User: The target is a Cro-like phage repressor, and the site is a mostly helical surface with adjoining loops.

Target: MDSNKLKGKIVEKCYTQKILAKELGITPQALNSKINKRTQFTLDEVVKLTSILEIENPIEIFFTTCVPNKQREKKLN

Starting antibody Fv: VH: EVQLVQSGAEVKKPGESLRISCKGSGYKIYLHWTSWVRQMPGKGLEWMGRIDTVLRKINYSPSFQGHVTLSADKSISTAYLQWSSLKASDTAIYYCAREKLKIGYYIDSWGQGTLVTVSS VL: DIQMTQSPSSLSASVGDRVTITCRASQSIDNDLNWYQQKPGKAPKLLIYAASNLQSGVPSRFSGRLSGTDFTLTISSLQPEDFATYYCQQFWDDRYTFGQGTKVEIK

The two are predicted to dock like this:
């Protein structure tokens, strides 16, 4: 997840983290933790945020942070 | 066009169960919280709770916690309000309503209301 | 819970009058307050959202203001279609509350 792009989209659409937390049914503190990558968004939350923020390429924002275990697989070979 | 169409009026006895429905059209129900509001005869508006079907989350007013159950079926764009055991004091008009996010958070579309009469 | 105290509970006014309705929150709620109008036998209708923003299609004679925890709805020149009951509603937390309502009656 690209925290800076997500924060930028929130400001661009003139939302606050407080109001988005209400939309997701979580506390503002819980949302802040997800935005700052201390906890993860659920897929359902990603679906809602993509629609609310009108994100054209959600993969670019939400799905760019996973590190595959390719280094572990190479080590085992 | 956004529309919320509620099920018809009900006449029930105390102790009976009831489920009333609210069907949304012209919008994606899973992108909006749905609120329920009670209005007793000659009285004001009382917020009962809200539900989001995608997040599987419900917020209840403390006054209604444990007395009513909110549910929804996103496949048919329908929200439900249910009582397991009605009381005479449940006689009221019940509105469903769509919540909308913009600069704030507000109810922008209301159902027509469902009159529930509970009497012996 | 956040209590919303509306005043007056009712008022009588003539067409052309300036009408002011007040809603006081039991705590700070920023501008997280909406105003609704309800006519007899009808569902409520949104007038003002986030304290001061006029909903689309609502006449400009309606306005909202806030000062601290006091919110006001003003009708600058009352019209025949404005005789109704008005409700404030807070959305600061996830347990919304309505004011008790203010009935505006024809004098």
């Amino acid at each position: 997840m690209d925290s800076n792009k997500l924060k930028g989209k929130i400001v661009e659409k003139c939302y606050t983290q407080k109001i988005l937390a209400k939309e997701l049914g979580i506390t503002p503190q819980a949302l802040n933790s997800k935005i700052n990558k201390r906890t993860q968004f659920t897929l359902d939350e990603v679906v809602k945020l993509t629609s609310i923020l009108e994100i054209e390429n959600p993969i670019e924002i939400f799905f760019t942070t996973c590190v595959p275990n390719k280094q572990r697989e190479k080590k085992l070979n | 066009e956004v529309q919320l169409v509620q099920s018809g009026a009900e006449v029930k006895k105390p102790g009976e169960s009831l489920r009333i429905s609210c069907k949304g059209s012209g919008y994606k129900i899973y992108l909006h919280w749905t609120s329920w509001v009670r209005q007793m005869p000659g009285k004001g508006l009382e917020w009962m709770g809200r539900i989001d079907t995608v997040l599987r989350k419900i917020n209840y007013s403390p006054s209604f916690q444990g007395h009513v159950t909110l549910s929804a079926d996103k496949s048919i764009s329908t929200a439900y309000l249910q009582w397991s055991s009605l009381k005479a004091s449940d006689t009221a008009i019940y509105y469903c309503a769509r919540e909308k996010l913009k600069i704030g958070y507000y109810i922008d579309s209301w159902g027509q209301g469902t009159l529930v009469t509970v009497s012996s | 819970d956040i209590q919303m105290t509306q005043s007056p509970s009712s008022l009588s006014a003539s067409v052309g009058d300036r009408v002011t309705i007040t809603c006081r929150a039991s705590q700070s709620i920023d501008n997280d307050l909406n105003w609704y109008q309800q006519k007899p036998g009808k569902a409520p209708k949104l007038l003002i959202y986030a304290a001061s923003n006029l909903q689309s299609g609502v006449p400009s004679r309606f306005s909202g203001r806030l000062s601290g925890t006091d919110f006001t709805l003003t009708i600058s020149s009352l019209q025949p279609e404005d005789f109704a009951t008005y409700y404030c509603q807070q959305f600061w937390d996830d347990r919304y509350t309505f004011g008790q309502g203010t009935k505006v009656e024809i004098k």

How do they meet?

Model: H: and L: mark the antibody's heavy and light chains, each numbered sequentially; unprefixed residues are the target's. CDR-H2 lies against L24, G25 and K48, CDR-H3 covers I19 and E23, and the light chain reaches K18 and K22. All structures and binding outcomes here are computed predictions, not measurements.

User: What does H:L55A + L:D94I do?

Model: H:L55 rests against L24, E45 and K48, while L:D94 grazes K22. Predicted binding is weaker, so the starting design remains the incumbent. No reliable pose emerges; alanine may be too small to replace leucine's packing.

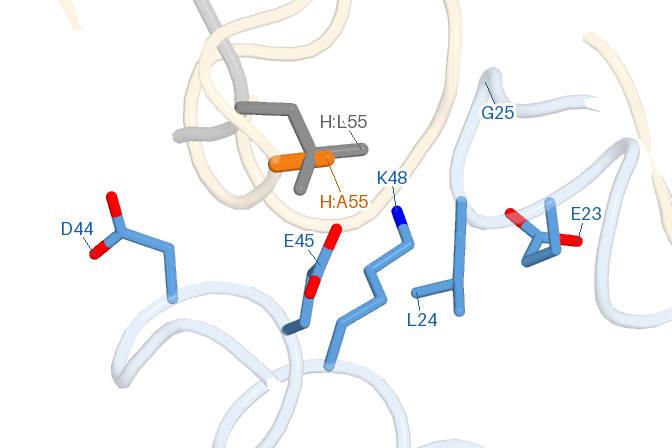
H:L55A near L24, E45 and K48, with the old side chain gray, the new orange and target residues blue. Each close-up shows one of several predicted models, with close polar atoms joined by dashes; the text follows the consensus of the predictions, so the two can differ.

User: And H:V54L + L:F91H?

Model: H:V54 just reaches D44; L:F91 lies against K22 and hydrogen-bonds to it through its backbone. Predicted affinity increases greatly, making this mutant the incumbent. H:L54 contacts D44, V47 and K48, L:H91 keeps the bond, and the L:W92 backbone bonds to K18. Leucine's longer reach plausibly helps, though the replacements share the result.

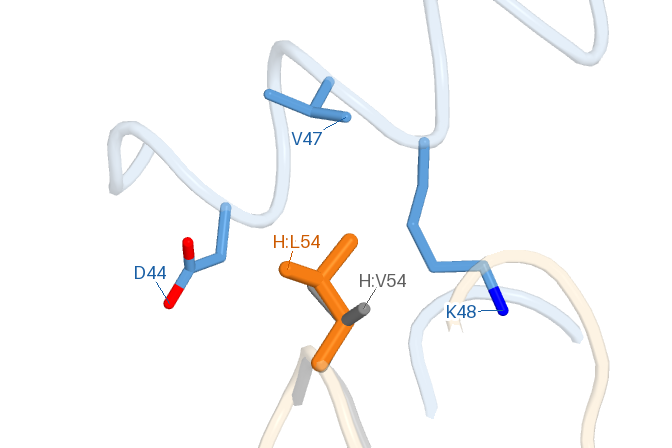
H:V54L beside D44, V47 and K48.

User: What about H:K57L + H:K102R?

Model: H:K57 hydrogen-bonds to the G25 backbone, and H:K102 forms a salt bridge with E54. The mutant underperforms in silico. Leucine touches G25 without bonding and arginine merely brushes Y15, so lost polar contacts may be responsible.

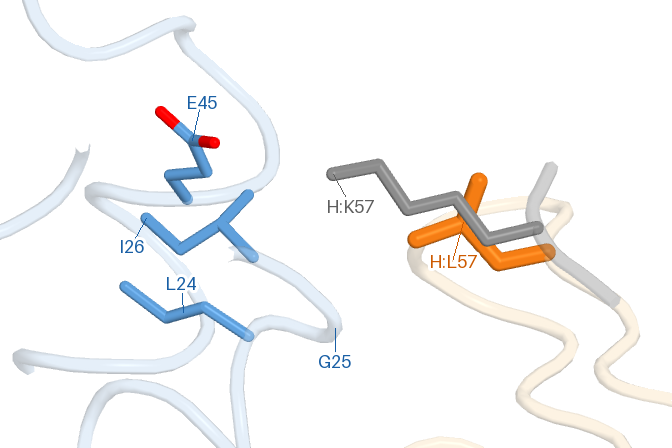
H:K57L beside L24 and G25.

User: How does H:L54R + H:L55G fare?

Model: Together these leucines cover L24, D44, E45, V47 and K48. Predicted binding is much weaker. The pose is uncertain, but glycine removes a packing side chain and arginine may repel K48.

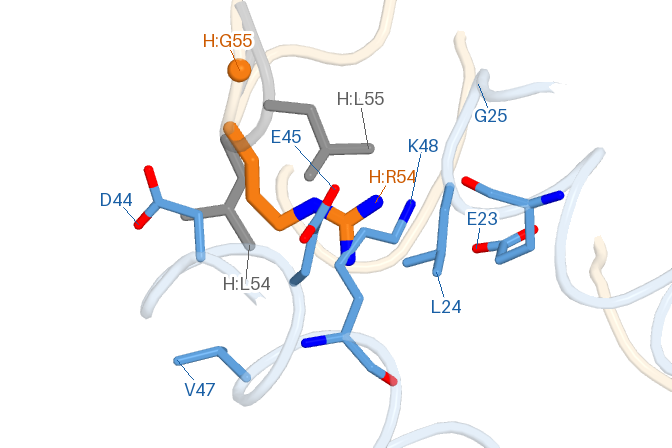
H:L54R + H:L55G overlaid on the incumbent's pose near D44 and K48.

User: And H:I103K + H:G104T?

Model: The H:I103 backbone bonds to Y15; H:G104 has no stable contact. This mutant is predicted to bind more tightly and becomes the incumbent. The Y15 bond persists, threonine grazes I19, and H:Y105 gains a bond to the E23 backbone, while the L:D32 salt bridge to K18 disappears. These mixed changes offer no clear explanation.

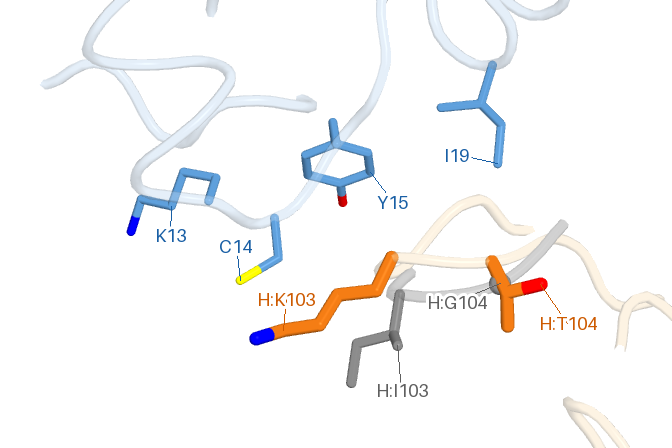
H:I103K + H:G104T near Y15 and I19.

User: What happens with H:L54R + H:L101F?

Model: H:L54 covers D44, V47 and K48; H:L101 nestles among Y15, I19, E23 and I52. Predicted affinity decreases sharply. Phenylalanine keeps those partners, but the pose shifts, arginine moves to S51 and I52, and H:W33 and H:R50 lose their bonds to the target backbone. Arginine may fit leucine's patch poorly.

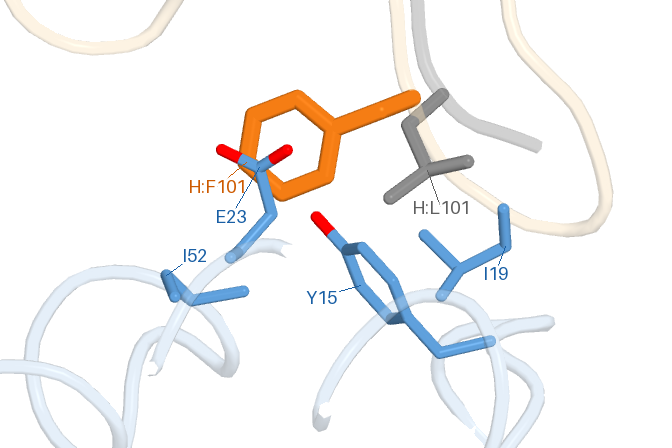
H:L101F near Y15 and I52, with the incumbent overlaid on the new pose.

User: And H:L101F + L:D94N?

Model: H:L101 starts with those same neighbors, and L:D94 skims K22. The mutant is predicted to bind more weakly. Phenylalanine adds L20 and asparagine still skims K22, but L:W92 loses its K18 bond. The larger ring might disturb the fit, though its effect is not isolated.

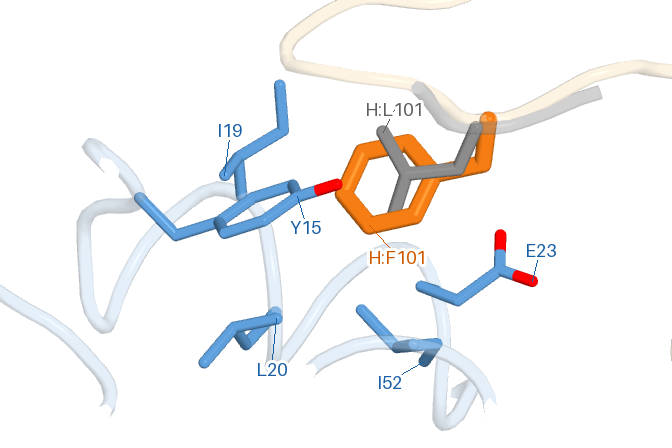
H:L101F among Y15, I19, L20 and I52.

User: What does H:R50E + H:Y105Q do?

Model: H:R50 bonds to the K22 backbone; H:Y105 lies across I19, K22 and E23, hydrogen-bonding to E23. Predicted binding is weaker. Glutamate forms a salt bridge with K22, but glutamine only brushes I19 and K22. The new charge pair apparently cannot offset the lost bonds and ring.

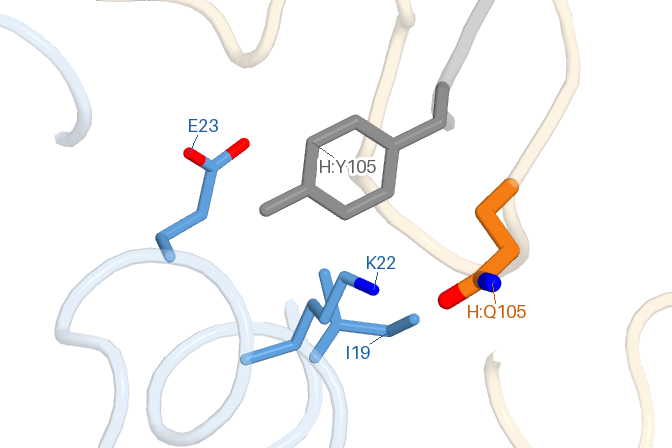
H:Y105Q beside I19, K22 and E23.

User: How about H:D52Y + H:Y105W?

Model: H:D52 pairs with the charge of K48, while H:Y105 spans I19, K22 and E23. In silico, the mutant underperforms badly. Without a dependable pose, losing the salt bridge is only a plausible cause.

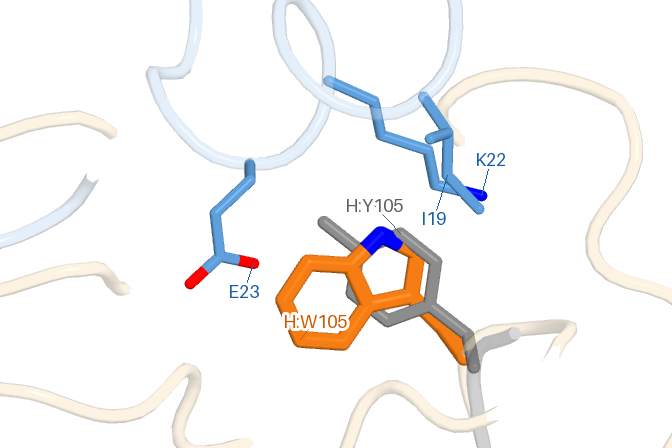
H:Y105W overlaid on the incumbent's pose near I19, K22 and E23.

User: And H:K103R + H:Y105K?

Model: The H:K103 backbone bonds to Y15, and the tyrosine covers I19, K22 and E23. Predicted affinity decreases. Arginine keeps the bond and adds C14; lysine touches I19 and pairs with E23, while H:K102 loses E54. A flexible charged chain may substitute poorly for a ring.

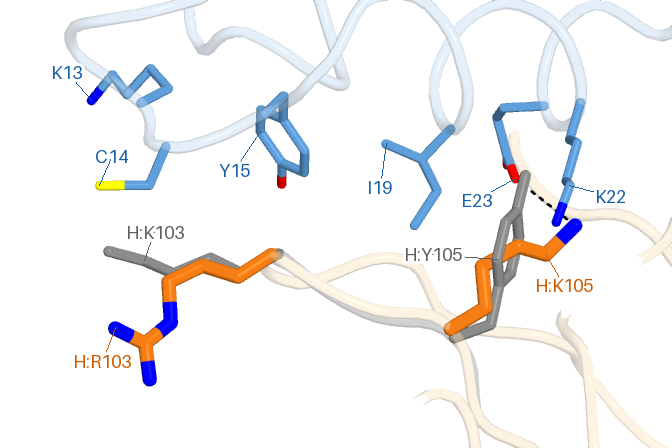
H:K103R + H:Y105K near C14, Y15, I19 and E23.

User: What about H:L54V + L:H91D?

Model: H:L54 meets D44, V47 and K48; the L:H91 backbone bonds to K22. Much weaker binding is predicted. Aspartate preserves that bond, but valine no longer reaches D44. This fits a preference for leucine's length, although the added charge could also matter.

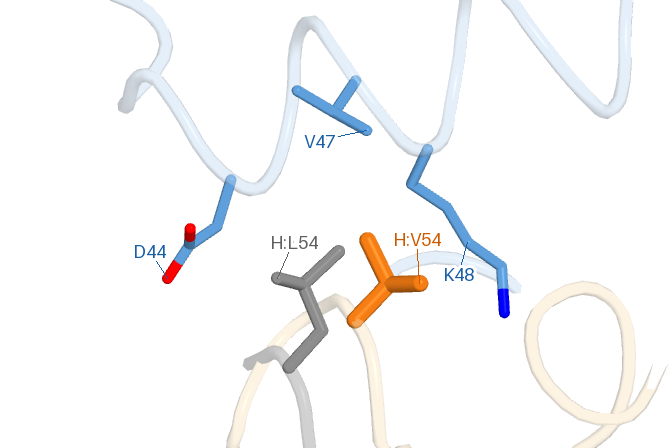
H:L54V beside D44, V47 and K48.

User: How does H:L55E + H:K57V fare?

Model: H:L55 sits against L24, D44, E45 and K48, and H:K57 bonds to the G25 backbone. Predicted affinity decreases steeply. Glutamate makes no lasting contact, perhaps repelled by D44 and E45, while valine touches G25 without bonding.

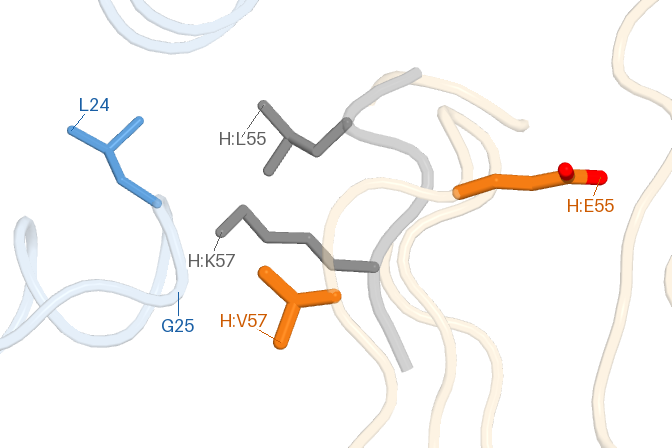
H:L55E + H:K57V near L24 and G25, with the incumbent overlaid on the new pose.

User: And H:Y105W + L:D93N?

Model: The tyrosine covers I19 and K22 and bonds to E23; the L:D93 backbone bonds to K22. This mutant outperforms the incumbent in silico and replaces it. Tryptophan only grazes I19 and E23, asparagine brushes K22, and L:D94 settles against K22. The contacts do not readily explain the gain, but it suggests H:D52Y drove the earlier tryptophan mutant's decline.

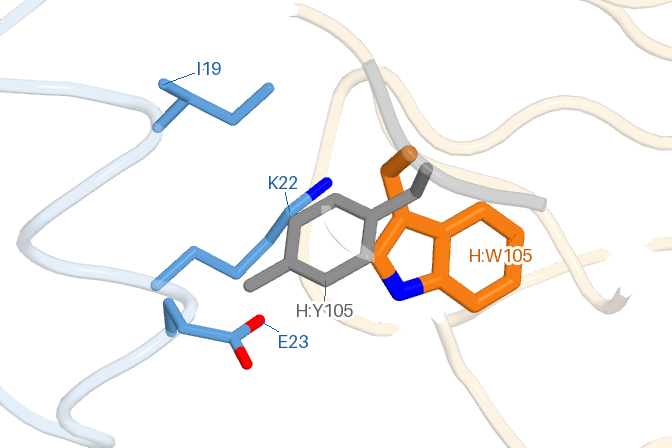
H:Y105W beside I19, K22 and E23.

User: What happens with H:D52G + H:L55I?

Model: H:D52 pairs with K48, which H:L55 contacts alongside L24, D44 and E45. The mutant is predicted to bind far more weakly. Its pose is unresolved; glycine cannot form the salt bridge, and isoleucine's different branching may spoil the packing.

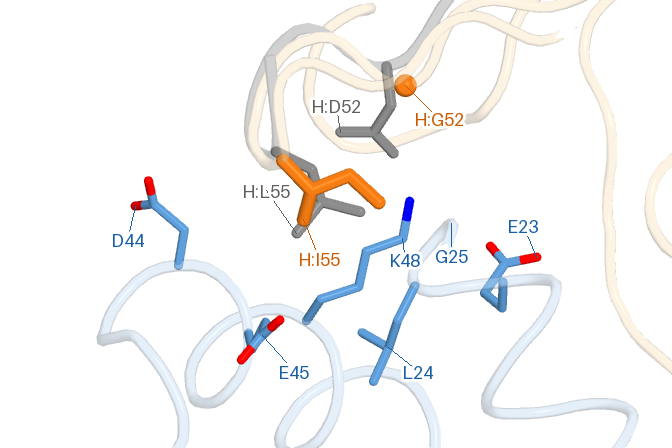
H:D52G + H:L55I overlaid on the incumbent's pose near L24 and K48.

User: And H:R50A + L:D94N?

Model: H:R50 bonds to the backbone of K22, which L:D94 also touches. Predicted binding is far weaker. Asparagine hydrogen-bonds to K22, but alanine makes no stable contact and H:K57 loses G25. Arginine's reach may help seat CDR-H2.

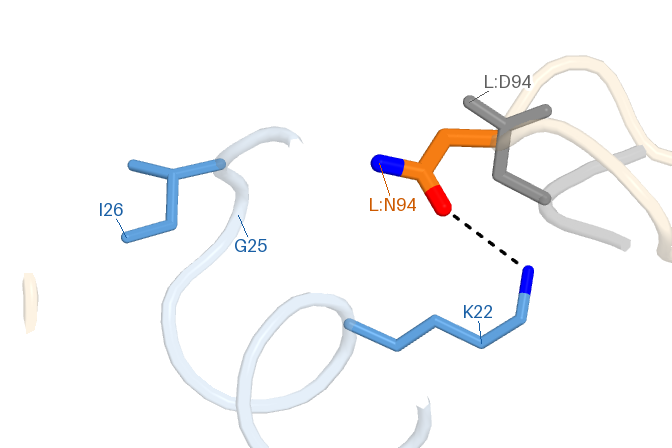
L:D94N near K22, G25 and I26.

User: Which design is best overall?

Model: The incumbent carrying H:V54L + H:I103K + H:G104T + H:Y105W + L:F91H + L:D93N has a confidently modeled interface and is predicted to bind far more tightly than the start.

Sequence: VH: EVQLVQSGAEVKKPGESLRISCKGSGYKIYLHWTSWVRQMPGKGLEWMGRIDTLLRKINYSPSFQGHVTLSADKSISTAYLQWSSLKASDTAIYYCAREKLKKTWYIDSWGQGTLVTVSS VL: DIQMTQSPSSLSASVGDRVTITCRASQSIDNDLNWYQQKPGKAPKLLIYAASNLQSGVPSRFSGRLSGTDFTLTISSLQPEDFATYYCQQHWNDRYTFGQGTKVEIK

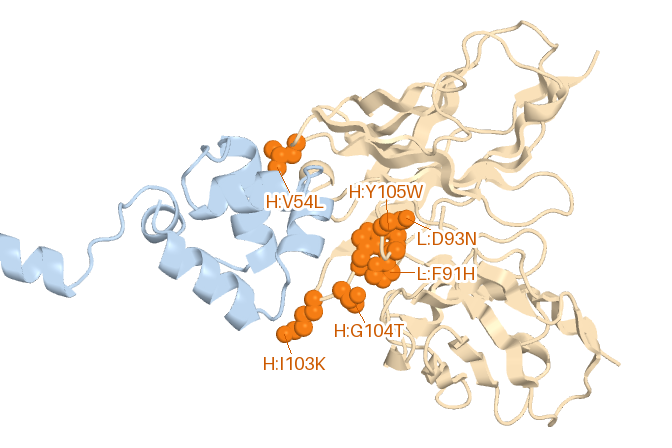
The final complex, with the target pale blue, the binder pale orange and replaced side chains as orange spheres.

User: What does this target want from a binder?

Model: The predictions favor leucines at H:54 and H:55 against the surface around V47 and K48, aspartate at H:52 to pair with K48, and leucine at H:101 among Y15, I19 and I52. Long or aromatic hydrogen-bond donors, H:R50, H:W33 and H:K57, hold the target backbone from K22 to G25, while CDR-L3 backbone groups engage K18 and K22. An aromatic ring appears preferable at H:105.

Because replacements come in pairs, individual preferences remain inferences. Still, the predictions argue against shortening the CDR-H2 leucines, replacing them with charged residues, removing H:D52 or H:R50, or trading existing packing and hydrogen bonds for a new salt bridge.